# Interface chemistry of an antibody against an acyl carrier protein

An acidic surface poses a chemical problem for a binder: its carboxylates are well solvated, and the nonpolar side chains among them have to be covered without stranding a buried charge. The acyl carrier protein from the Terrabacteria group studied here presented such a surface, formed by helices and their connecting loops. All structures and binding effects described below were computed, and none was measured.

Target sequence: MKDRILNILKSMDDSVDYVSETKLIDDKVIDSLTLTALISELESEFNIEIDMDDIVPENFNSVDAMTELVERLQDEQ

Starting antibody Fv: VH: QVQLVQSGAEVKKPGSSVKVSCKASGGSLYRNLDSWVRQAPGQGLEWMGGIITSIDIINYAQKFQGRVTITADESSAYMELSSLRSEDTAVYYCATWEIYTINKRTIYWGQGTLVTVSS VL: DIQMTQSPSTLSASVGDRVTITCRASQNILRRLAWYQQKPGKAPNLLIYKASNLLTGVPSRFSGSGSGTEFTLTISSLQPDDLATYYCQQNSIIQTFGQGTKVEVK

Backbone model:
Amino acid sequence: MKDRILNILKSMDDSVDYVSETKLIDDKVIDSLTLTALISELESEFNIEIDMDDIVPENFNSVDAMTELVERLQDEQ
Amino acid sequence: QVQLVQSGAEVKKPGSSVKVSCKASGGSLYRNLDSWVRQAPGQGLEWMGGIITSIDIINYAQKFQGRVTITADESSAYMELSSLRSEDTAVYYCATWEIYTINKRTIYWGQGTLVTVSS
Amino acid sequence: DIQMTQSPSTLSASVGDRVTITCRASQNILRRLAWYQQKPGKAPNLLIYKASNLLTGVPSRFSGSGSGTEFTLTISSLQPDDLATYYCQQNSIIQTFGQGTKVEVK
Repeated sequence: MKDRILNILKSMDDSVDYVSETKLIDDKVIDSLTLTALISELESEFNIEIDMDDIVPENFNSVDAMTELVERLQDEQ
Repeated sequence: QVQLVQSGAEVKKPGSSVKVSCKASGGSLYRNLDSWVRQAPGQGLEWMGGIITSIDIINYAQKFQGRVTITADESSAYMELSSLRSEDTAVYYCATWEIYTINKRTIYWGQGTLVTVSS
Repeated sequence: DIQMTQSPSTLSASVGDRVTITCRASQNILRRLAWYQQKPGKAPNLLIYKASNLLTGVPSRFSGSGSGTEFTLTISSLQPDDLATYYCQQNSIIQTFGQGTKVEVK
């Protein structure tokens, strides 16, 4: 699952070391347009709904956080 | 509780711009979804766009893309609409979704700002 | 943008009647739907979020149901205070209102 999320991120910007990054949002590594597209791609790839309650920096600051979010939403839905 | 107070009514000429402000008290806007909604006289509600400052998400309704700019900080939100036409005459509301309340989701509305576009 | 279609546009009912308003989304929105009540000259009031969750302080005669593309607001026994215009809203980071349903007393 983590590798699929990494592939989505790299398709949007392959210059970032996503594995080591823990402040993707806080340090503005991902801008608004990219984050909006990322949310849409995650919903489509994993057949999940990401609600406004889930759209917080804590869920998107790292690939590990995104992986945990996706796993939780798949289990709930 | 968050209270939202908007700037006063405005009269504008066609082709000009308007900037409506929305000031929060009793809480922060930082993690909220701050939305702008308008309502022309006798018409329905129309979502214009929204911002979540904490995650740098800004989205606009397709109808307003290119004419609207929404900004916010922890205490205030702003909506600027350019190239005004008579059809833009409406009451403009700010609204903030408080989305971190553990047991409940709620929305707070400003009092509305009448913008009249006339020659 | 997702389109939201409400029906009916206007509804006449008597006090005590059961009132049903429907809202259809142009695509699957899961349970991302809110219902609002608006009285003239006032900002809208949220009644229901996530299709069926009643806000604290909203009378229990209001209920919401549905998922996917079709949603319903029900008032089990219409009261005079319920005379208003009702809006559904697709409720995500991009939002869309229905056209509204005006509820009048017969």

Residues are numbered sequentially along each chain, without an antibody numbering scheme, and HC and LC denote the binder's heavy and light chains. Each mutant was made from the best design so far and compared with it.

In the starting model, CDR-H2 lay against a nonpolar patch that included target I25, L35, I55, V56 and P57. Side chains from CDR-H1 and CDR-H3 surrounded target M52, while basic residues from both chains paired with target E43, D51, D53 and E58.

## CDR-H2 and CDR-L3 at the nonpolar patch

There was reason to expect that HC S54L would make binding much weaker. The CDR-H2 serine had only grazed target I25 and P57, and with leucine the complex could not be modelled reliably. A nonpolar neighborhood might seem to invite leucine, but there may have been too little room. The starting design was kept.

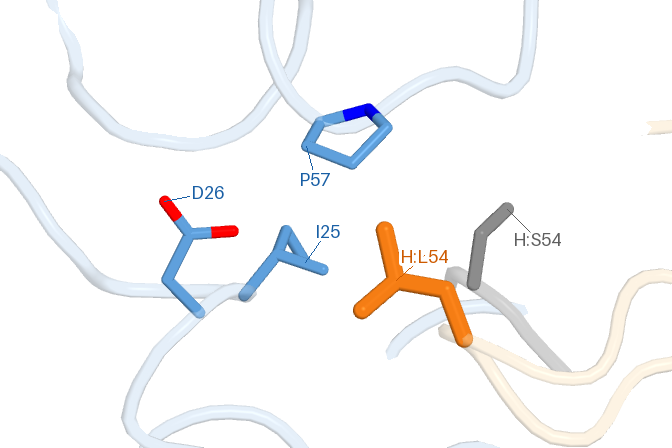
HC S54L near target I25, D26 and P57, with the old side chain in gray, the new one in orange and target residues in blue. Dashes in these pictures mark polar contacts in a single prediction; only those that persist from model to model count as bonds in the text.

HC I57M + LC S92N + LC I93L was predicted to be favorable for binding, and all three replacements were carried forward. In CDR-H2, the flexible methionine kept isoleucine's contact with target L35 and also reached target I55, as HC I52 now did too. In CDR-L3, position 93 exchanged a marginal contact with target I55 for packing against target T36 and I39, while position 92 went from brushing target M52 to having no stable partner. Wider nonpolar coverage was a plausible cause, although no single replacement could be credited.

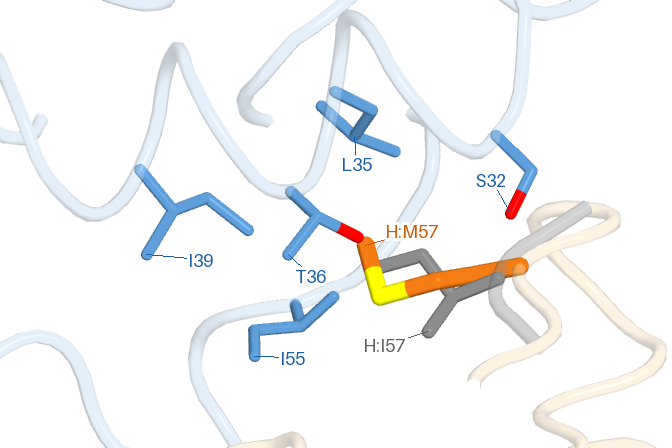
HC I57M with target S32, L35, T36, I39 and I55.

Predicted binding after HC I55L was far worse than that of the best design so far, and the replacement was dropped. The CDR-H2 isoleucine had nestled among target I25, L35, I55, V56 and P57, whereas leucine gave no dependable complex. Since these isomers differ in where they branch, the site appeared to be selective for shape.

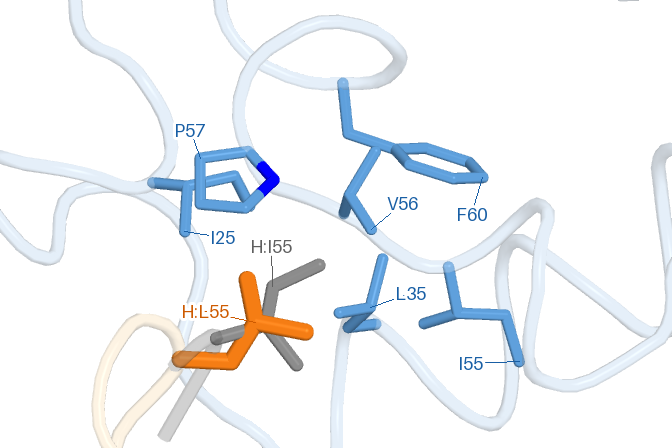
HC I55L among target I25, L35, I55, V56, P57 and F60.

## The loops around target M52

The computed effect of LC N91Y on binding was negative, so asparagine stayed. This CDR-L3 residue had only skimmed target M52, and tyrosine packed against it. Aromatic rings often suit methionine, and the contacts did not explain the loss.

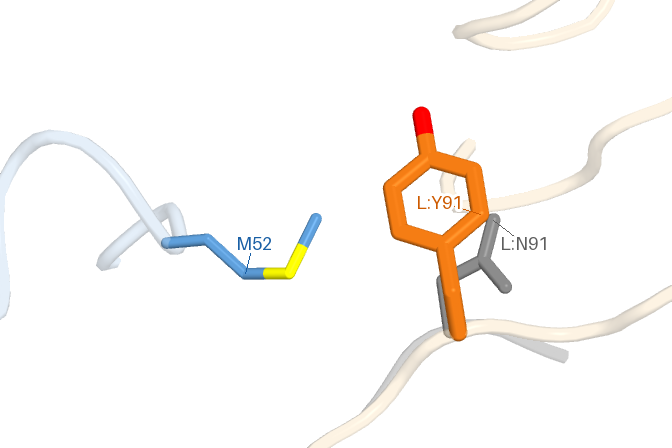
LC N91Y beside target M52.

In terms of predicted binding, HC W97E made the binder inferior to the best design so far and was discarded. The CDR-H3 tryptophan had rested on target M52, but glutamate found no lasting partner. HC R105 also lost its contact with M52 and its salt bridge to target D51, although LC L93 now reached M52. A carboxylate was probably a poor substitute for a broad ring beside a methionine flanked by aspartates.

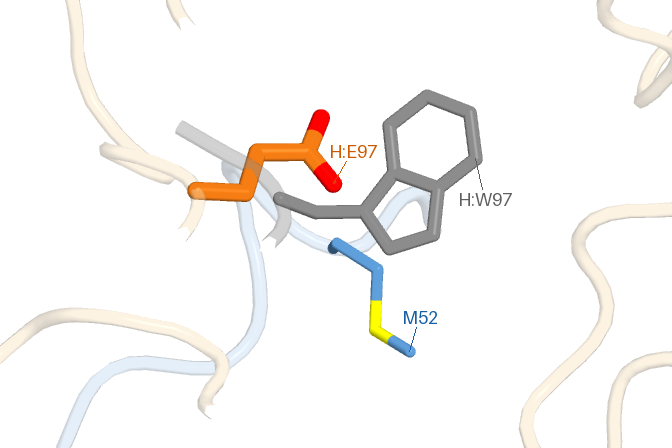
HC W97E beside target M52.

## Hydrogen bonds and small side chains in CDR-H2

There was reason to expect that HC I58V would leave binding neither stronger nor weaker, and isoleucine was retained. Both residues formed a backbone hydrogen bond to target S32, an interaction that should depend little on one side-chain methyl group.

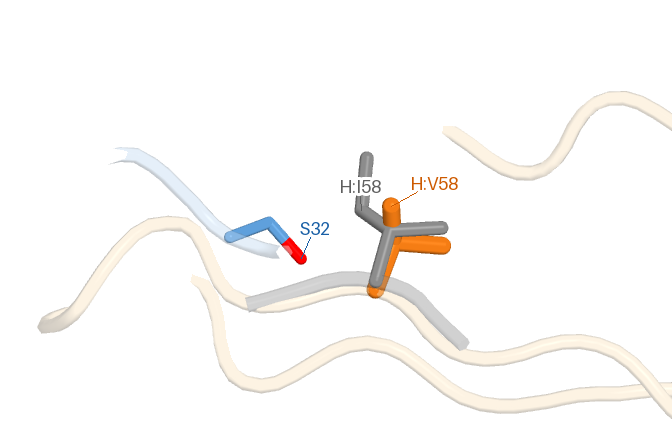
HC I58V near target S32.

HC S54N was predicted to be strongly unfavorable for binding and was rejected. Serine had lightly touched target P57, while asparagine yielded no trustworthy model of the complex. A polar residue had now fared as poorly as leucine, which pointed to size as the likelier constraint.

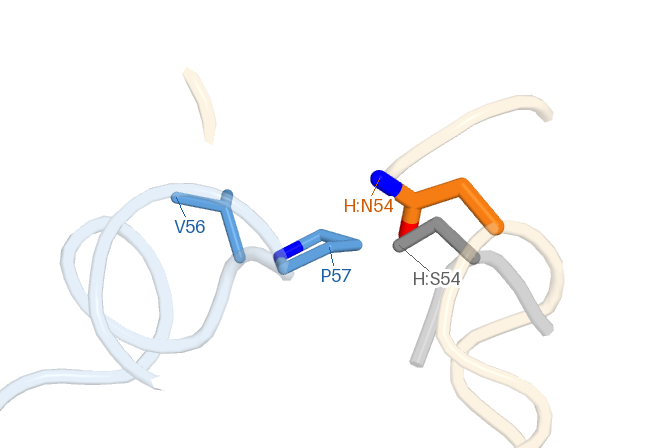
HC S54N near target V56 and P57.

Modelled binding after HC N59S was worse than that of the best design so far, which was kept. Asparagine had hydrogen-bonded to target T36, and the shorter serine made no persistent contact. The bond from HC I58 to target S32 also disappeared, as did the packing of LC L93 on target T36 and I39, though HC Y100 gained contact with target V56. The amide may therefore have helped to seat both chains against this helix.

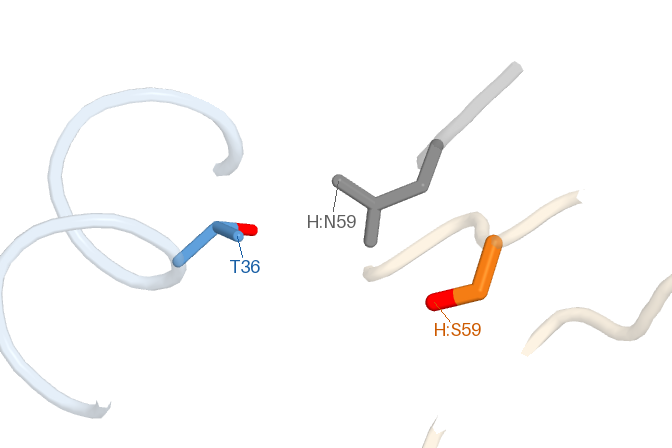
HC N59S near target T36.

## The acidic residues and the adjoining patch

For HC I52L + HC R105I + LC R32I, the predicted effect on binding was strongly negative, and none of the three was adopted. HC I52 had packed against target I55, and HC R105 had paired with target D51 while covering M52. LC R32, in CDR-L1, had formed salt bridges with target E43 and E49 and a hydrogen bond to the I50 backbone. No reliable complex was obtained for the mutant. Removing positive charge opposite an acidic surface was a plausible cause, but the individual effects could not be separated.

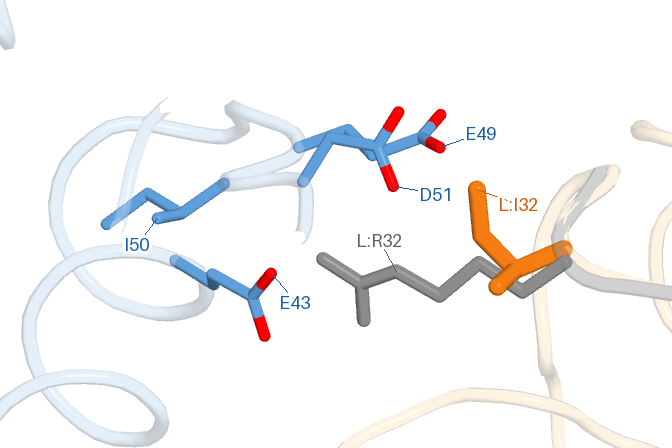
LC R32I, laid onto the earlier design's pose, with target E43, E49, I50 and D51.

In terms of binding the target, HC I55V was predicted to make the binder superior, and this mutant became the best design so far. Valine kept isoleucine's contacts with target I25, L35, I55, V56 and P57. Elsewhere, HC N59 lost its hydrogen bond to target T36 and LC L93 lost contact with target I39, so the contacts alone did not account for the gain. Taken with the leucine mutant, the result suggested a snug site that preferred a compact side chain branched at the β-carbon.

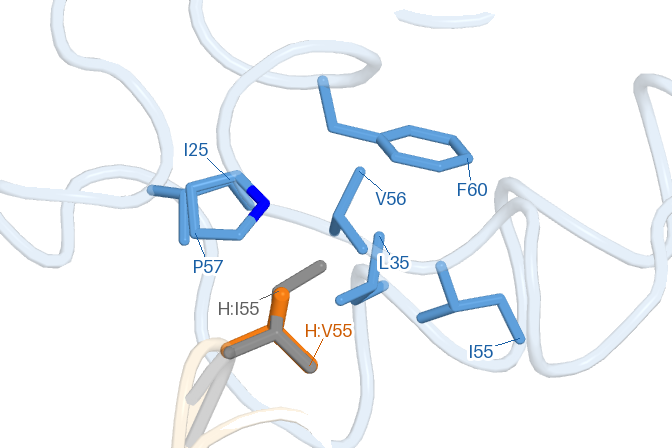
HC I55V among target I25, L35, I55, V56, P57 and F60.

There was reason to expect that HC S54M would weaken binding greatly, and serine again stayed. Serine had by now settled against target P57. Methionine added contact with target V56, and the bond from HC N59 to target T36 returned, but the salt bridges from HC R31 to target E58 and from LC K50 to target D53 were lost. As with leucine and asparagine, extra bulk seemed to be the difficulty, here perhaps by shifting the antibody on its target.

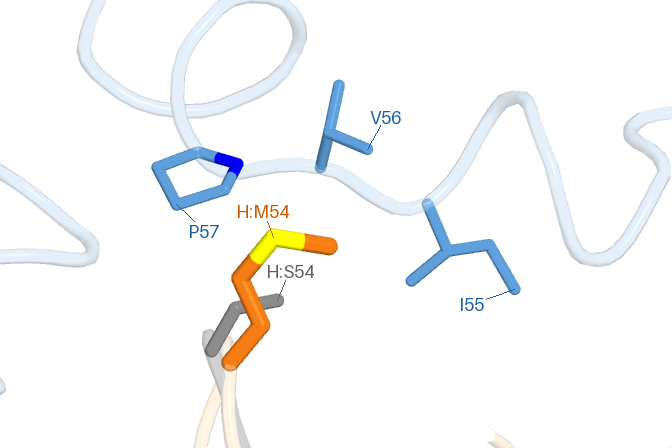
HC S54M with target I55, V56 and P57.

LC K50N was computed to be unfavorable for binding and was not kept. The CDR-L2 lysine had formed salt bridges with target D51 and D53, whereas asparagine made no consistent contact. The short, neutral amide presumably lacked both the reach and the charge to engage these aspartates.

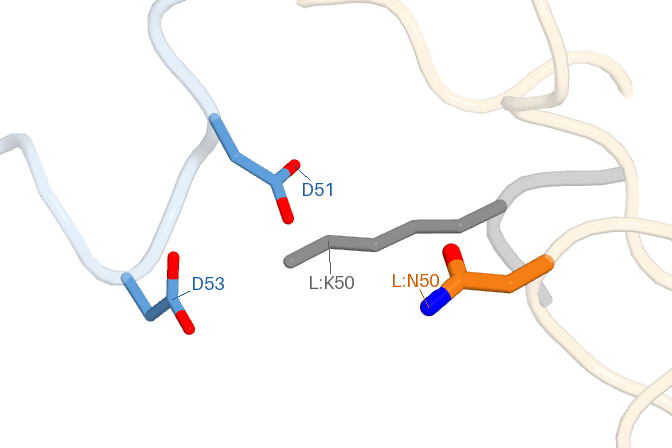
LC K50N opposite target D51 and D53.

Expected binding after HC M57T was much worse than that of the best design so far, so methionine remained. It had packed against target L35 and I55, while threonine only brushed target S32, L35 and T36. Isoleucine had also reached L35 in the starting design, suggesting that this position needed a sizeable nonpolar side chain.

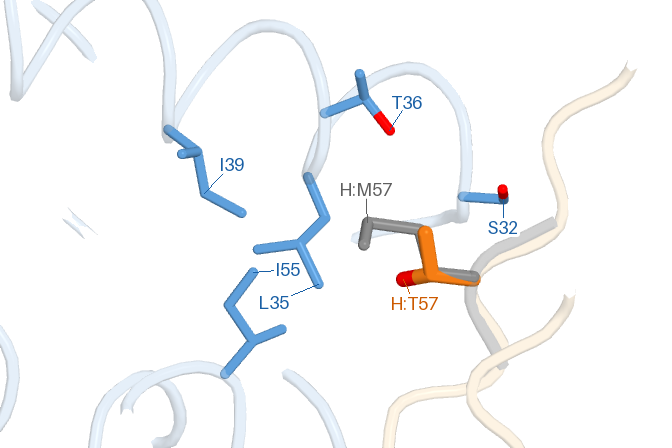
HC M57T with target S32, L35, T36, I39 and I55.

The modelled effect of LC R32K on binding was positive, and lysine was carried forward. It preserved the salt bridge with target E43, the packing against E49 and the hydrogen bond to the I50 backbone, giving up only the salt bridge with E49. Meanwhile, HC N59 regained its bond to target T36 and LC L93 its contact with target I39. The smaller charged group may have let the neighboring loops settle more closely.

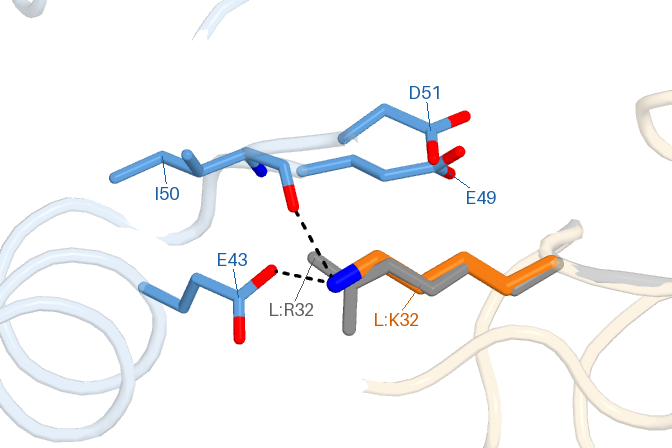
LC R32K with target E43, E49, I50 and D51.

## The margins of the interface

In terms of predicted binding, HC R105Y left the binder on par with the best design so far, and arginine was retained. This CDR-H3 residue had formed salt bridges with target D51 and D53 and lain against M52. Tyrosine packed on M52 and D53 instead, and its flat ring apparently compensated for the lost charge.

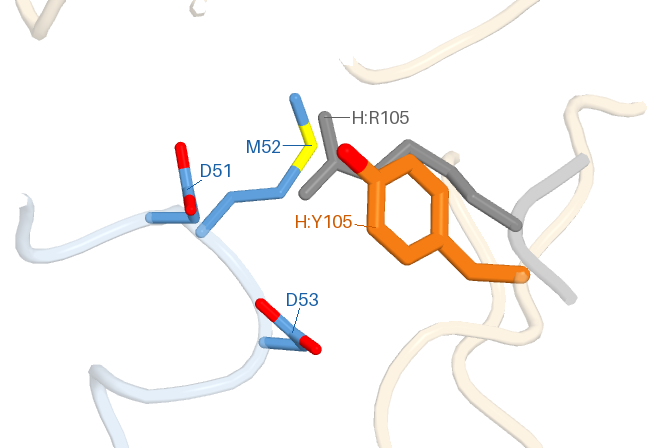
HC R105Y with target D51, M52 and D53.

There was reason to expect that HC N32P + HC L33M + HC I58A would make binding weaker, and the set was discarded. In CDR-H1, proline met target M52 where asparagine had had no stable contact, but methionine at position 33 largely lost leucine's hold on M52. Alanine kept the backbone bond to target S32. HC S54 traded packing on target P57 for a hydrogen bond to the target I55 backbone, and HC M57 gained contact with target S32. HC R31 lost its salt bridge to target E58, and HC R105 came away from M52. A reshaped CDR-H1 could have been responsible, though no replacement was tested alone.

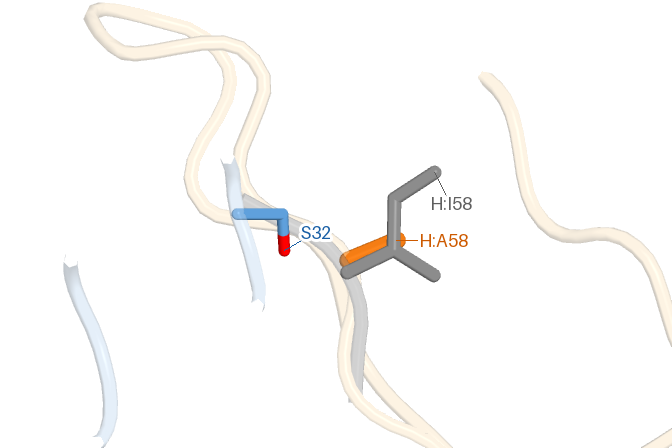
HC I58A near target S32.

LC L30Y + LC L93V + LC Q95L was predicted to be highly unfavorable for binding and was rejected. LC L30, in CDR-L1, had lain against target E49, LC L93 had covered target T36 and I39, and LC Q95 had grazed target M52. The mutant could not be placed reliably on the target. Crowding by tyrosine or the shorter reach of valine might have contributed, but the cause remained unresolved.

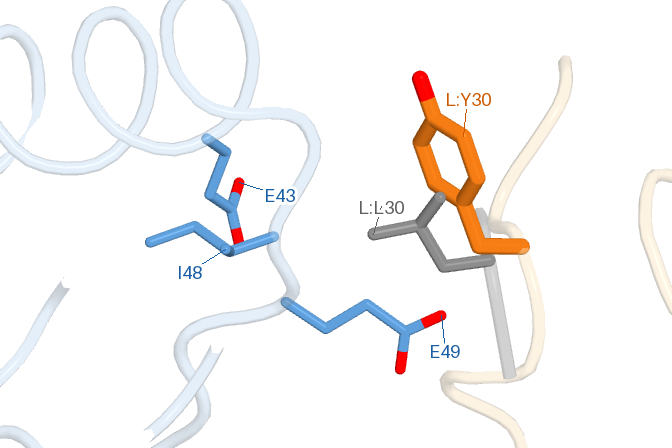
LC L30Y near target E43, I48 and E49.

Computed binding after HC R105F was on par with that of the best design so far, which again kept its arginine. Like tyrosine, phenylalanine exchanged the salt bridges with target D51 and D53 for packing on D53, while staying against M52. Neither the charge nor a hydroxyl group appeared essential here, provided that a broad side chain remained.

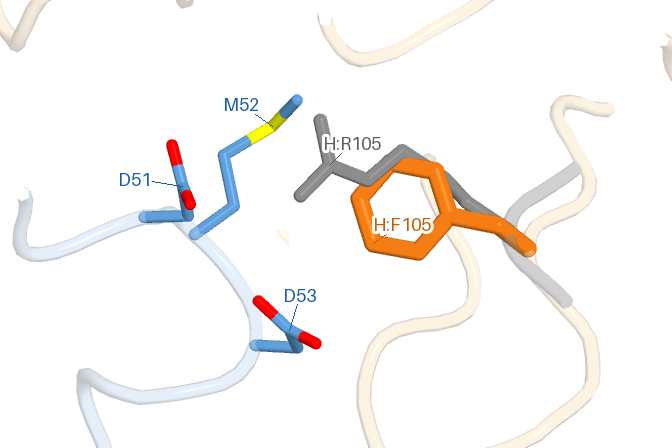
HC R105F with target D51, M52 and D53.

## What the predictions favor at this site

The best design overall carried HC I55V + HC I57M + LC R32K + LC S92N + LC I93L. It was predicted to bind far better than the starting antibody, and its interface was modelled with confidence.

Final sequence: VH: QVQLVQSGAEVKKPGSSVKVSCKASGGSLYRNLDSWVRQAPGQGLEWMGGIITSVDMINYAQKFQGRVTITADESSAYMELSSLRSEDTAVYYCATWEIYTINKRTIYWGQGTLVTVSS VL: DIQMTQSPSTLSASVGDRVTITCRASQNILRKLAWYQQKPGKAPNLLIYKASNLLTGVPSRFSGSGSGTEFTLTISSLQPDDLATYYCQQNNLIQTFGQGTKVEVK

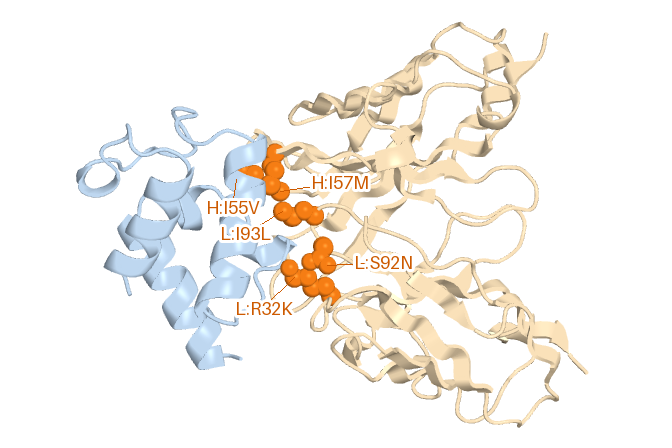
The final complex, with the target in pale blue, the binder in pale orange and side chains that differ from the start as orange spheres.

At the nonpolar patch, the predictions favored close fit: a compact β-branched residue at HC 55, preferably valine, a long nonpolar one at HC 57 across target L35 and I55, and a small serine at HC 54 beside target P57. Along the neighboring helix, they favored asparagine at HC 59 for target T36. The preferred models also had LC L93 over target T36 and I39, and a backbone bond to target S32 from HC 58, where isoleucine and valine served equally.

Target M52 was best covered by HC W97, accompanied by HC L33, HC I99 and either arginine or an aromatic ring at HC 105. Among the acidic residues, the predictions favored lysine at LC 32 for target E43 and the I50 backbone, and lysine at LC 50 for target D53. Salt bridges from HC R31 to target E58 and from HC D56 to target K28 completed the final model, although neither position was varied.

The predictions argued against enlarging HC 54, placing leucine at HC 55, shortening HC 57 or HC 59, introducing an acid at HC 97, putting tyrosine at LC 91 and removing the charge at LC 50. Overall, they favored nonpolar side chains matched to the available space and bordered by well-placed positive charges.